# Mutating a nanobody against a Mesorhizobium GFA family protein

The starting design was a 125-residue nanobody (VHH) that had no well-defined position on its target, a GFA family protein from Mesorhizobium. All structures here were modeled, so every binding effect is a prediction rather than a measurement.

Target sequence: MAHDPIDTLGKATRHNMLVKAECSCGNVRYCRSADLMMVYGGGADPLKLKFDCSRCKPQITITLLEVHPEHLPKRLMIHKPMKIDGKIHWTTERFRG

Starting nanobody: QVQLQESGGGTVQPGGSLKLSCSAAPERASSLNNMGWFRQAPGQEREFVAGIELAFASTYYADSVKGRFTISRDNAMNAVYLQMNSVKAEDTAVYYCAASSKNYAMDEAEDVDYWGQGTQVTVSS

Numbering runs sequentially along each chain and follows no antibody scheme. Each mutant was made from and compared with the reference, the best design up to that point.

## S31D/T59I/D107S

S31D/T59I/D107S yielded a looser predicted binder. It moved an acidic side chain from CDR3 to CDR1 and removed a hydroxyl from CDR2. Neither design docked convincingly, so no contact could explain the loss.

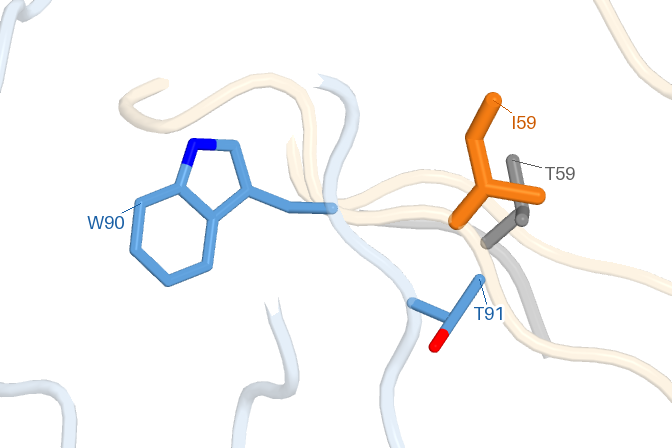
T59I beside target Trp90 and Thr91, with the old side chain gray, the new one orange and target residues blue. The close-ups each come from a single predicted structure, whose polar contacts are dashed; the discussion ignores those that don't recur across predictions.

## Y104S

With Y104S, predicted binding got worse. Replacing this CDR3 ring with serine may have removed useful packing surface, but without a reliable pose that remained a guess.

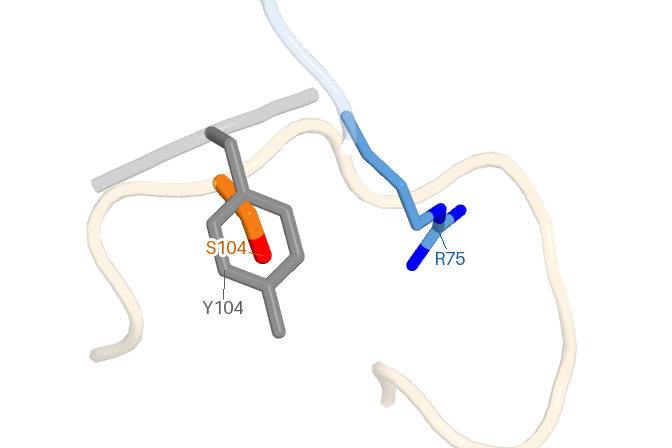
Y104S beside target Arg75.

## S30D/T59P/E108P

The S30D/T59P/E108P mutant was predicted to perform worse than the reference. Prolines in CDR2 and CDR3 would restrict the backbone and remove amide hydrogens, while CDR1 gained a charge. The pose stayed unresolved, and no one mutation could be blamed.

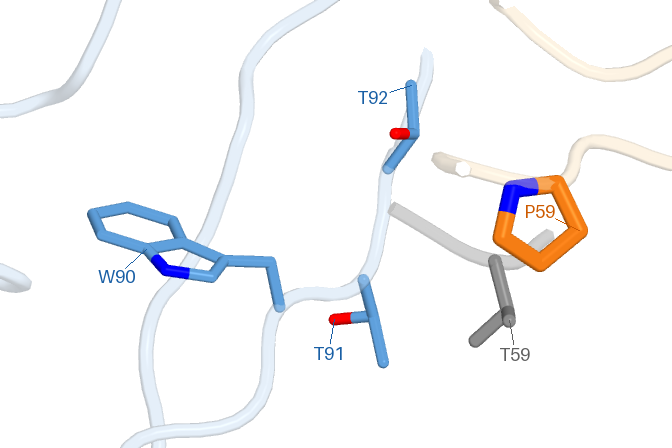
T59P beside target Trp90, Thr91 and Thr92.

## L54Q/S58Q/T59Y

L54Q/S58Q/T59Y was a weaker binder in the models. It swapped a CDR2 leucine for an amide and enlarged two small residues in the same loop. Again, there was no dependable interface to interpret.

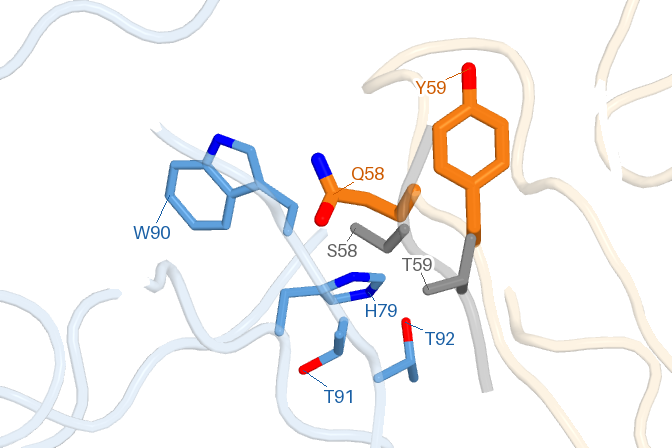
S58Q and T59Y beside target His79, Trp90, Thr91 and Thr92.

## S101V

My read of the prediction for S101V was that it probably made no real difference. Trading a CDR3 hydroxyl for a small branched hydrocarbon left the placement uncertain, and the starting design remained the reference.

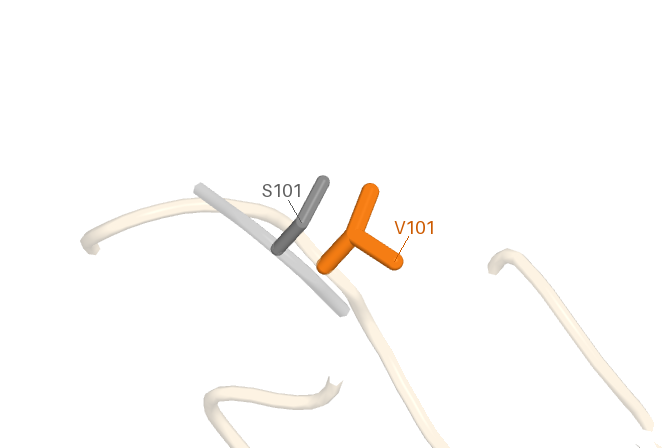
S101V, with no target residue near enough to draw.

## S58Q

S58Q on its own yielded a looser predicted binder. The longer side chain may have been hard to accommodate in CDR2, though no trustworthy pose was available to show it.

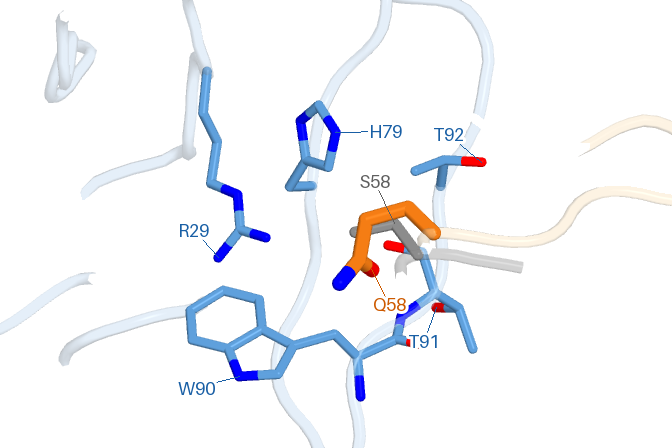
S58Q beside target Arg29, His79, Trp90, Thr91 and Thr92.

## N34H/S101V/N103R

With N34H/S101V/N103R, predicted binding got far better, and this mutant became the reference. The nanobody now took up a defined pose. Its His34, in CDR1, packed against target Met77, and its Arg103, in CDR3, hydrogen-bonded to target Asn27 and the Gly26 backbone.

An imidazole offers methionine a flat face, and arginine carries hydrogen-bond donors well beyond asparagine's reach. Val101 made no persistent contact and had been neutral alone, so I suspected the other two, although this mutant could not separate them.

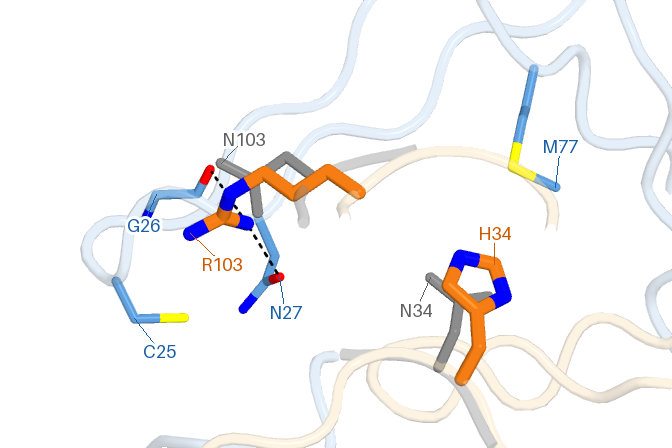
N103R and N34H with target Cys25, Gly26, Asn27 and Met77.

## R103S

The R103S mutant was predicted to perform far worse than the reference. The defined pose disappeared even with the nanobody's His34 in place. Serine was presumably too short to reach target Gly26 and Asn27, suggesting that the arginine anchored CDR3.

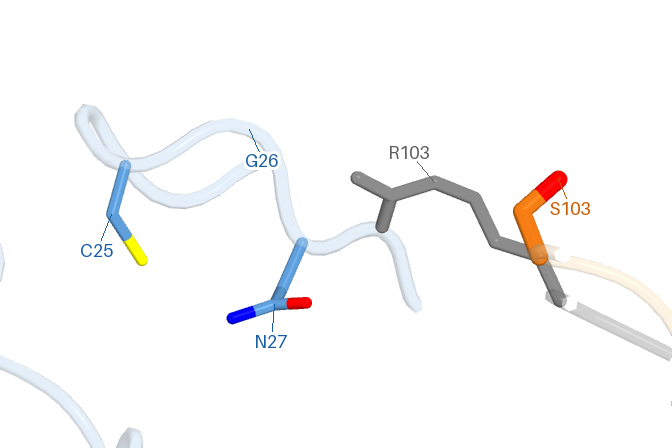
R103S beside target Cys25, Gly26 and Asn27.

## H34S/L54I/S58V

H34S/L54I/S58V was a much weaker predicted binder, and it no longer docked reliably. In the reference, the nanobody's His34 had packed on target Met77, and its Leu54 backbone had hydrogen-bonded to target Ser54. Its Ser58 had hydrogen-bonded to target His79 while nestling against that residue, Trp90, Thr91 and Thr92. Losing the ring, losing the hydroxyl or adding branched side chains to CDR2 could each have contributed.

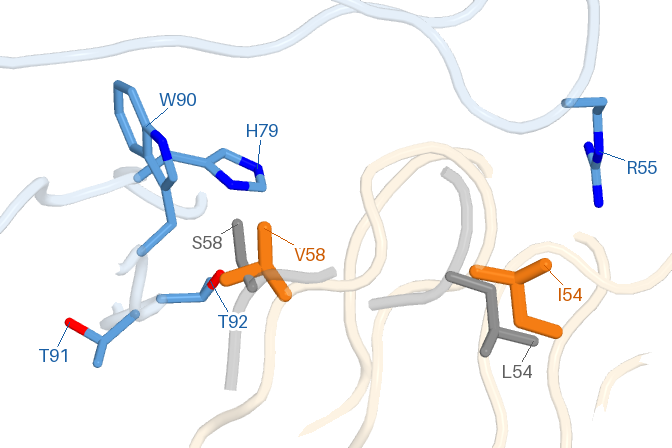
S58V and L54I with target Arg55, His79, Trp90, Thr91 and Thr92.

## R28I

I read R28I as probably no real change in predicted affinity, and it was not kept. Neither side chain at this CDR1 position engaged the target consistently, which would explain why removing a charge mattered so little.

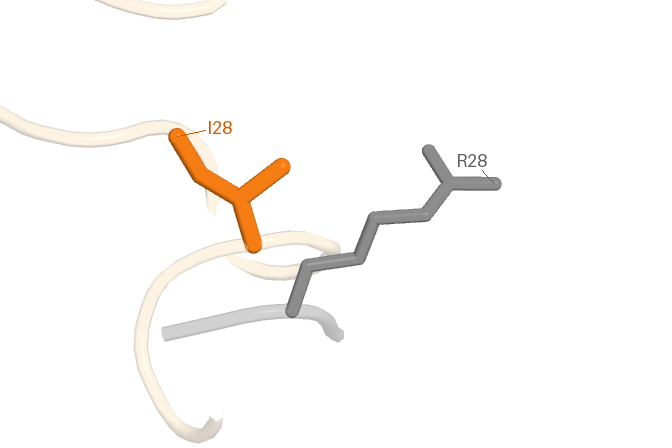
R28I, with no target residue within drawing range.

## L32F/E53D/A105S

L32F/E53D/A105S yielded a looser binder in the models. The nanobody's Phe32 preserved the backbone hydrogen bond to target Arg55, and its Ser105 still lay against target Met77. In CDR2, the shorter Asp53 only grazed target His79, where glutamate had packed, and the nanobody's Phe56 picked up contact with that histidine. Shorter reach or a hydroxyl beside methionine might have been costly, but neither was tested alone.

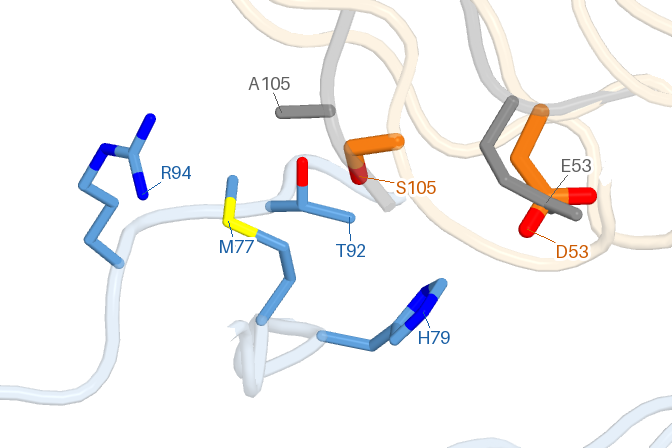
A105S and E53D with target Met77, His79, Thr92 and Arg94.

## A57I/Y60F/D107Q

With A57I/Y60F/D107Q, predicted binding got far worse. In CDR2, Ile57 merely brushed target Ser54 and Trp90, while Phe60 kept the tyrosine's packing on target Met77 and Thr92 and added Glu93. The nanobody's unchanged Glu53 and Ser58 also rearranged, with the serine's hydrogen bond moving from target His79 to Thr91 and Thr92.

In CDR3, Gln107 replaced the aspartate's salt bridge to target Arg94 with a hydrogen bond, and also contacted target Met77 and the Arg75 backbone. The lost charge pair was a plausible cause, but the contacts alone did not account for so large a drop.

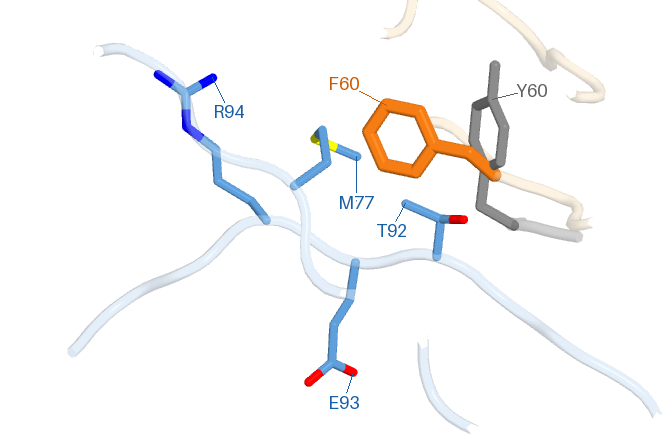
Y60F beside target Met77, Thr92, Glu93 and Arg94.

## Y60L

The Y60L mutant was predicted to perform far worse than the reference, and its pose became uncertain. The nanobody's Tyr60 had rested on target Met77 and Thr92. Leucine's hydrophobicity was evidently not enough, perhaps because the site needed tyrosine's flat ring, its hydroxyl or both.

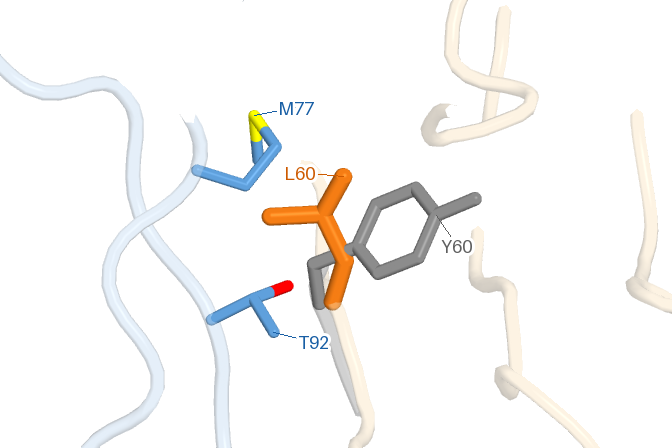
Y60L beside target Met77 and Thr92.

## S58H/Y60W/Y104N

S58H/Y60W/Y104N was a much weaker predicted binder, with no settled pose. It enlarged two CDR2 residues that had fitted against the target around Thr92, and removed the CDR3 ring that had packed on target Arg75. Crowding and lost packing were both reasonable explanations, and they could not be told apart.

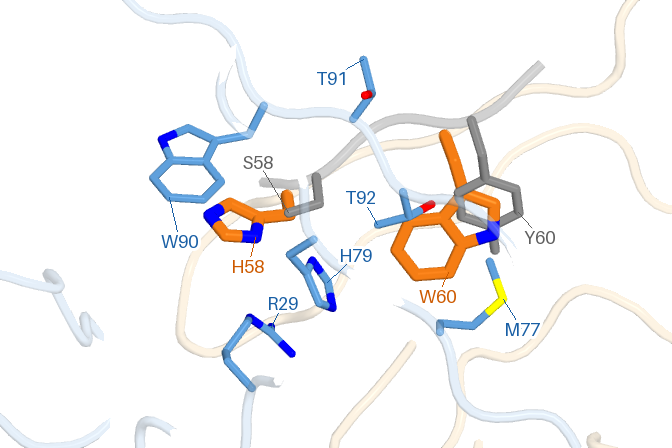
S58H and Y60W with target Arg29, Met77, His79, Trp90, Thr91 and Thr92.

## R103I

My read on R103I was a probable large loss in predicted affinity. The nanobody again failed to dock clearly. Isoleucine's side chain cannot hydrogen-bond to target Gly26 or Asn27, and together with the serine result this suggested a need for both length and polar donors.

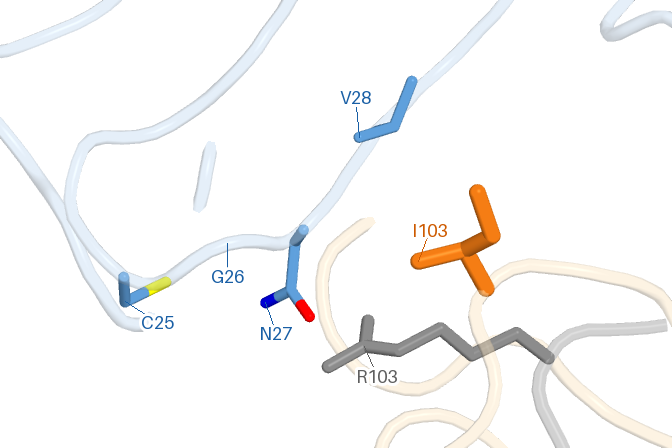
R103I beside target Cys25, Gly26, Asn27 and Val28.

## A105L

A105L yielded a far tighter predicted binder and became the reference. Alanine at this CDR3 position had touched only target Met77, whereas leucine also packed on Glu93 and Arg94. It probably filled spare room between the methionine and the aliphatic parts of those charged residues.

The nanobody's Glu53 gained packing on target Met77 too. The gain came despite the nanobody losing its Ser30 backbone bond to target Arg55, its Ser58 packing on target His79 and its Arg103 bond to target Gly26. The hydrogen bonds to target His79 and Asn27 survived.

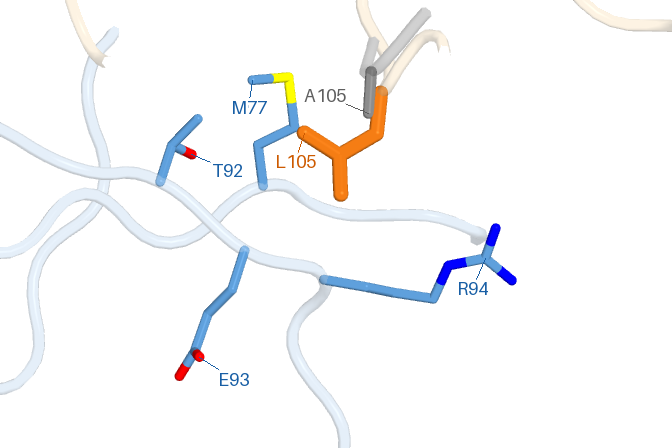
A105L beside target Met77, Thr92, Glu93 and Arg94.

## A55G

With A55G, predicted binding got worse. The CDR2 backbone kept its hydrogen bonds to target Ser54, but the alanine's packing on target Asn27 was gone. That methyl group apparently earned its place, and glycine may also have loosened the loop.

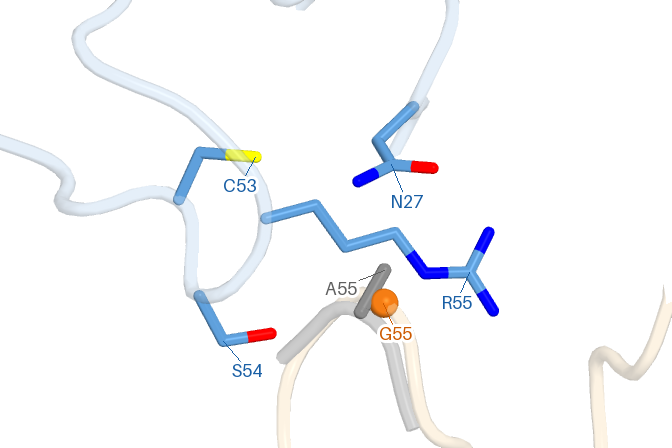
A55G beside target Asn27, Cys53, Ser54 and Arg55.

## S58N

The S58N mutant was predicted to perform far worse than the reference and lost its defined pose. The nanobody's serine had hydrogen-bonded to target His79 while tucked against Trp90, Thr91 and Thr92. Asparagine can hydrogen-bond too, so I suspected size, consistent with the poorer results for every mutant carrying glutamine, valine or histidine there.

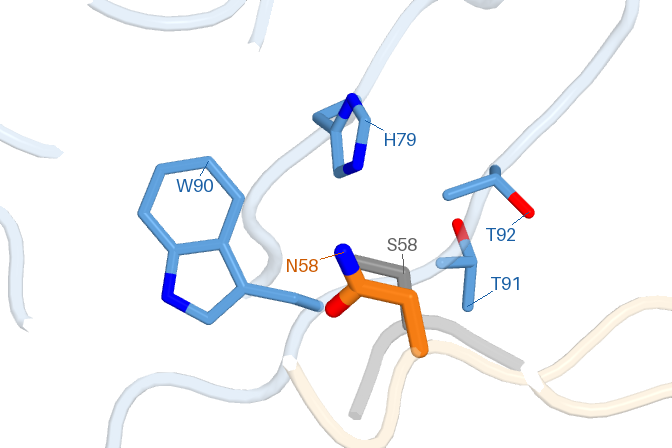
S58N beside target His79, Trp90, Thr91 and Thr92.

## The final design and what the target favored

The best design carried N34H/S101V/N103R/A105L. It had a well-defined modeled interface and was predicted to bind far better than the start.

Final nanobody: QVQLQESGGGTVQPGGSLKLSCSAAPERASSLNHMGWFRQAPGQEREFVAGIELAFASTYYADSVKGRFTISRDNAMNAVYLQMNSVKAEDTAVYYCAASVKRYLMDEAEDVDYWGQGTQVTVSS

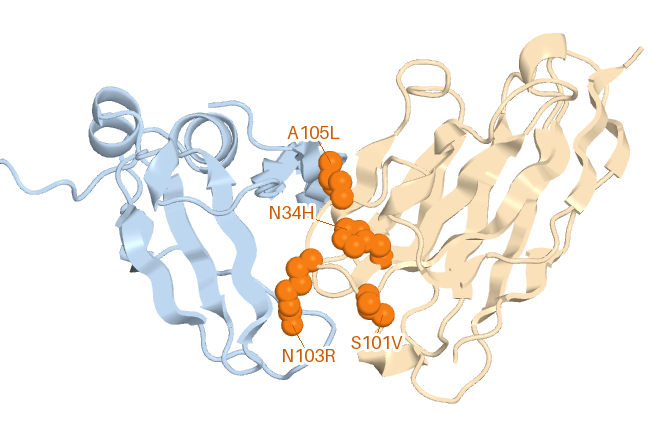
The whole final complex, with the target pale blue, the nanobody pale orange and side chains that differ from the start as orange spheres.

In CDR3, the predictions favored a long hydrogen-bond donor, Arg103, reaching target Asn27, and a sizeable aliphatic residue, Leu105, against target Met77, Glu93 and Arg94. Beside them, the nanobody's Tyr104 packed on target Arg75, and its Asp107 and Asp111 formed salt bridges with target Arg94 and Arg75, respectively. Its His34 and Glu53 also covered target Met77, though these supporting contacts were not tested individually in the docked pose.

In CDR2, the predictions favored a close fit: a small hydroxyl at 58 for target His79, tyrosine at 60 against target Thr92, and alanine's methyl at 55 against target Asn27. The nanobody's Phe56 lay across target Asn27, Val28, Arg29 and Cys53. Backbone hydrogen bonds joined its Thr59 to target Trp90 and Thr92, and its Leu54 and Ala55 to target Ser54, which also bonded to framework Arg73.

Nanobody positions 28 and 101 appeared indifferent to the changes tried. The predictions argued against anything bulkier than serine at 58, leucine at 60, glycine at 55, and short or nonpolar side chains at 103.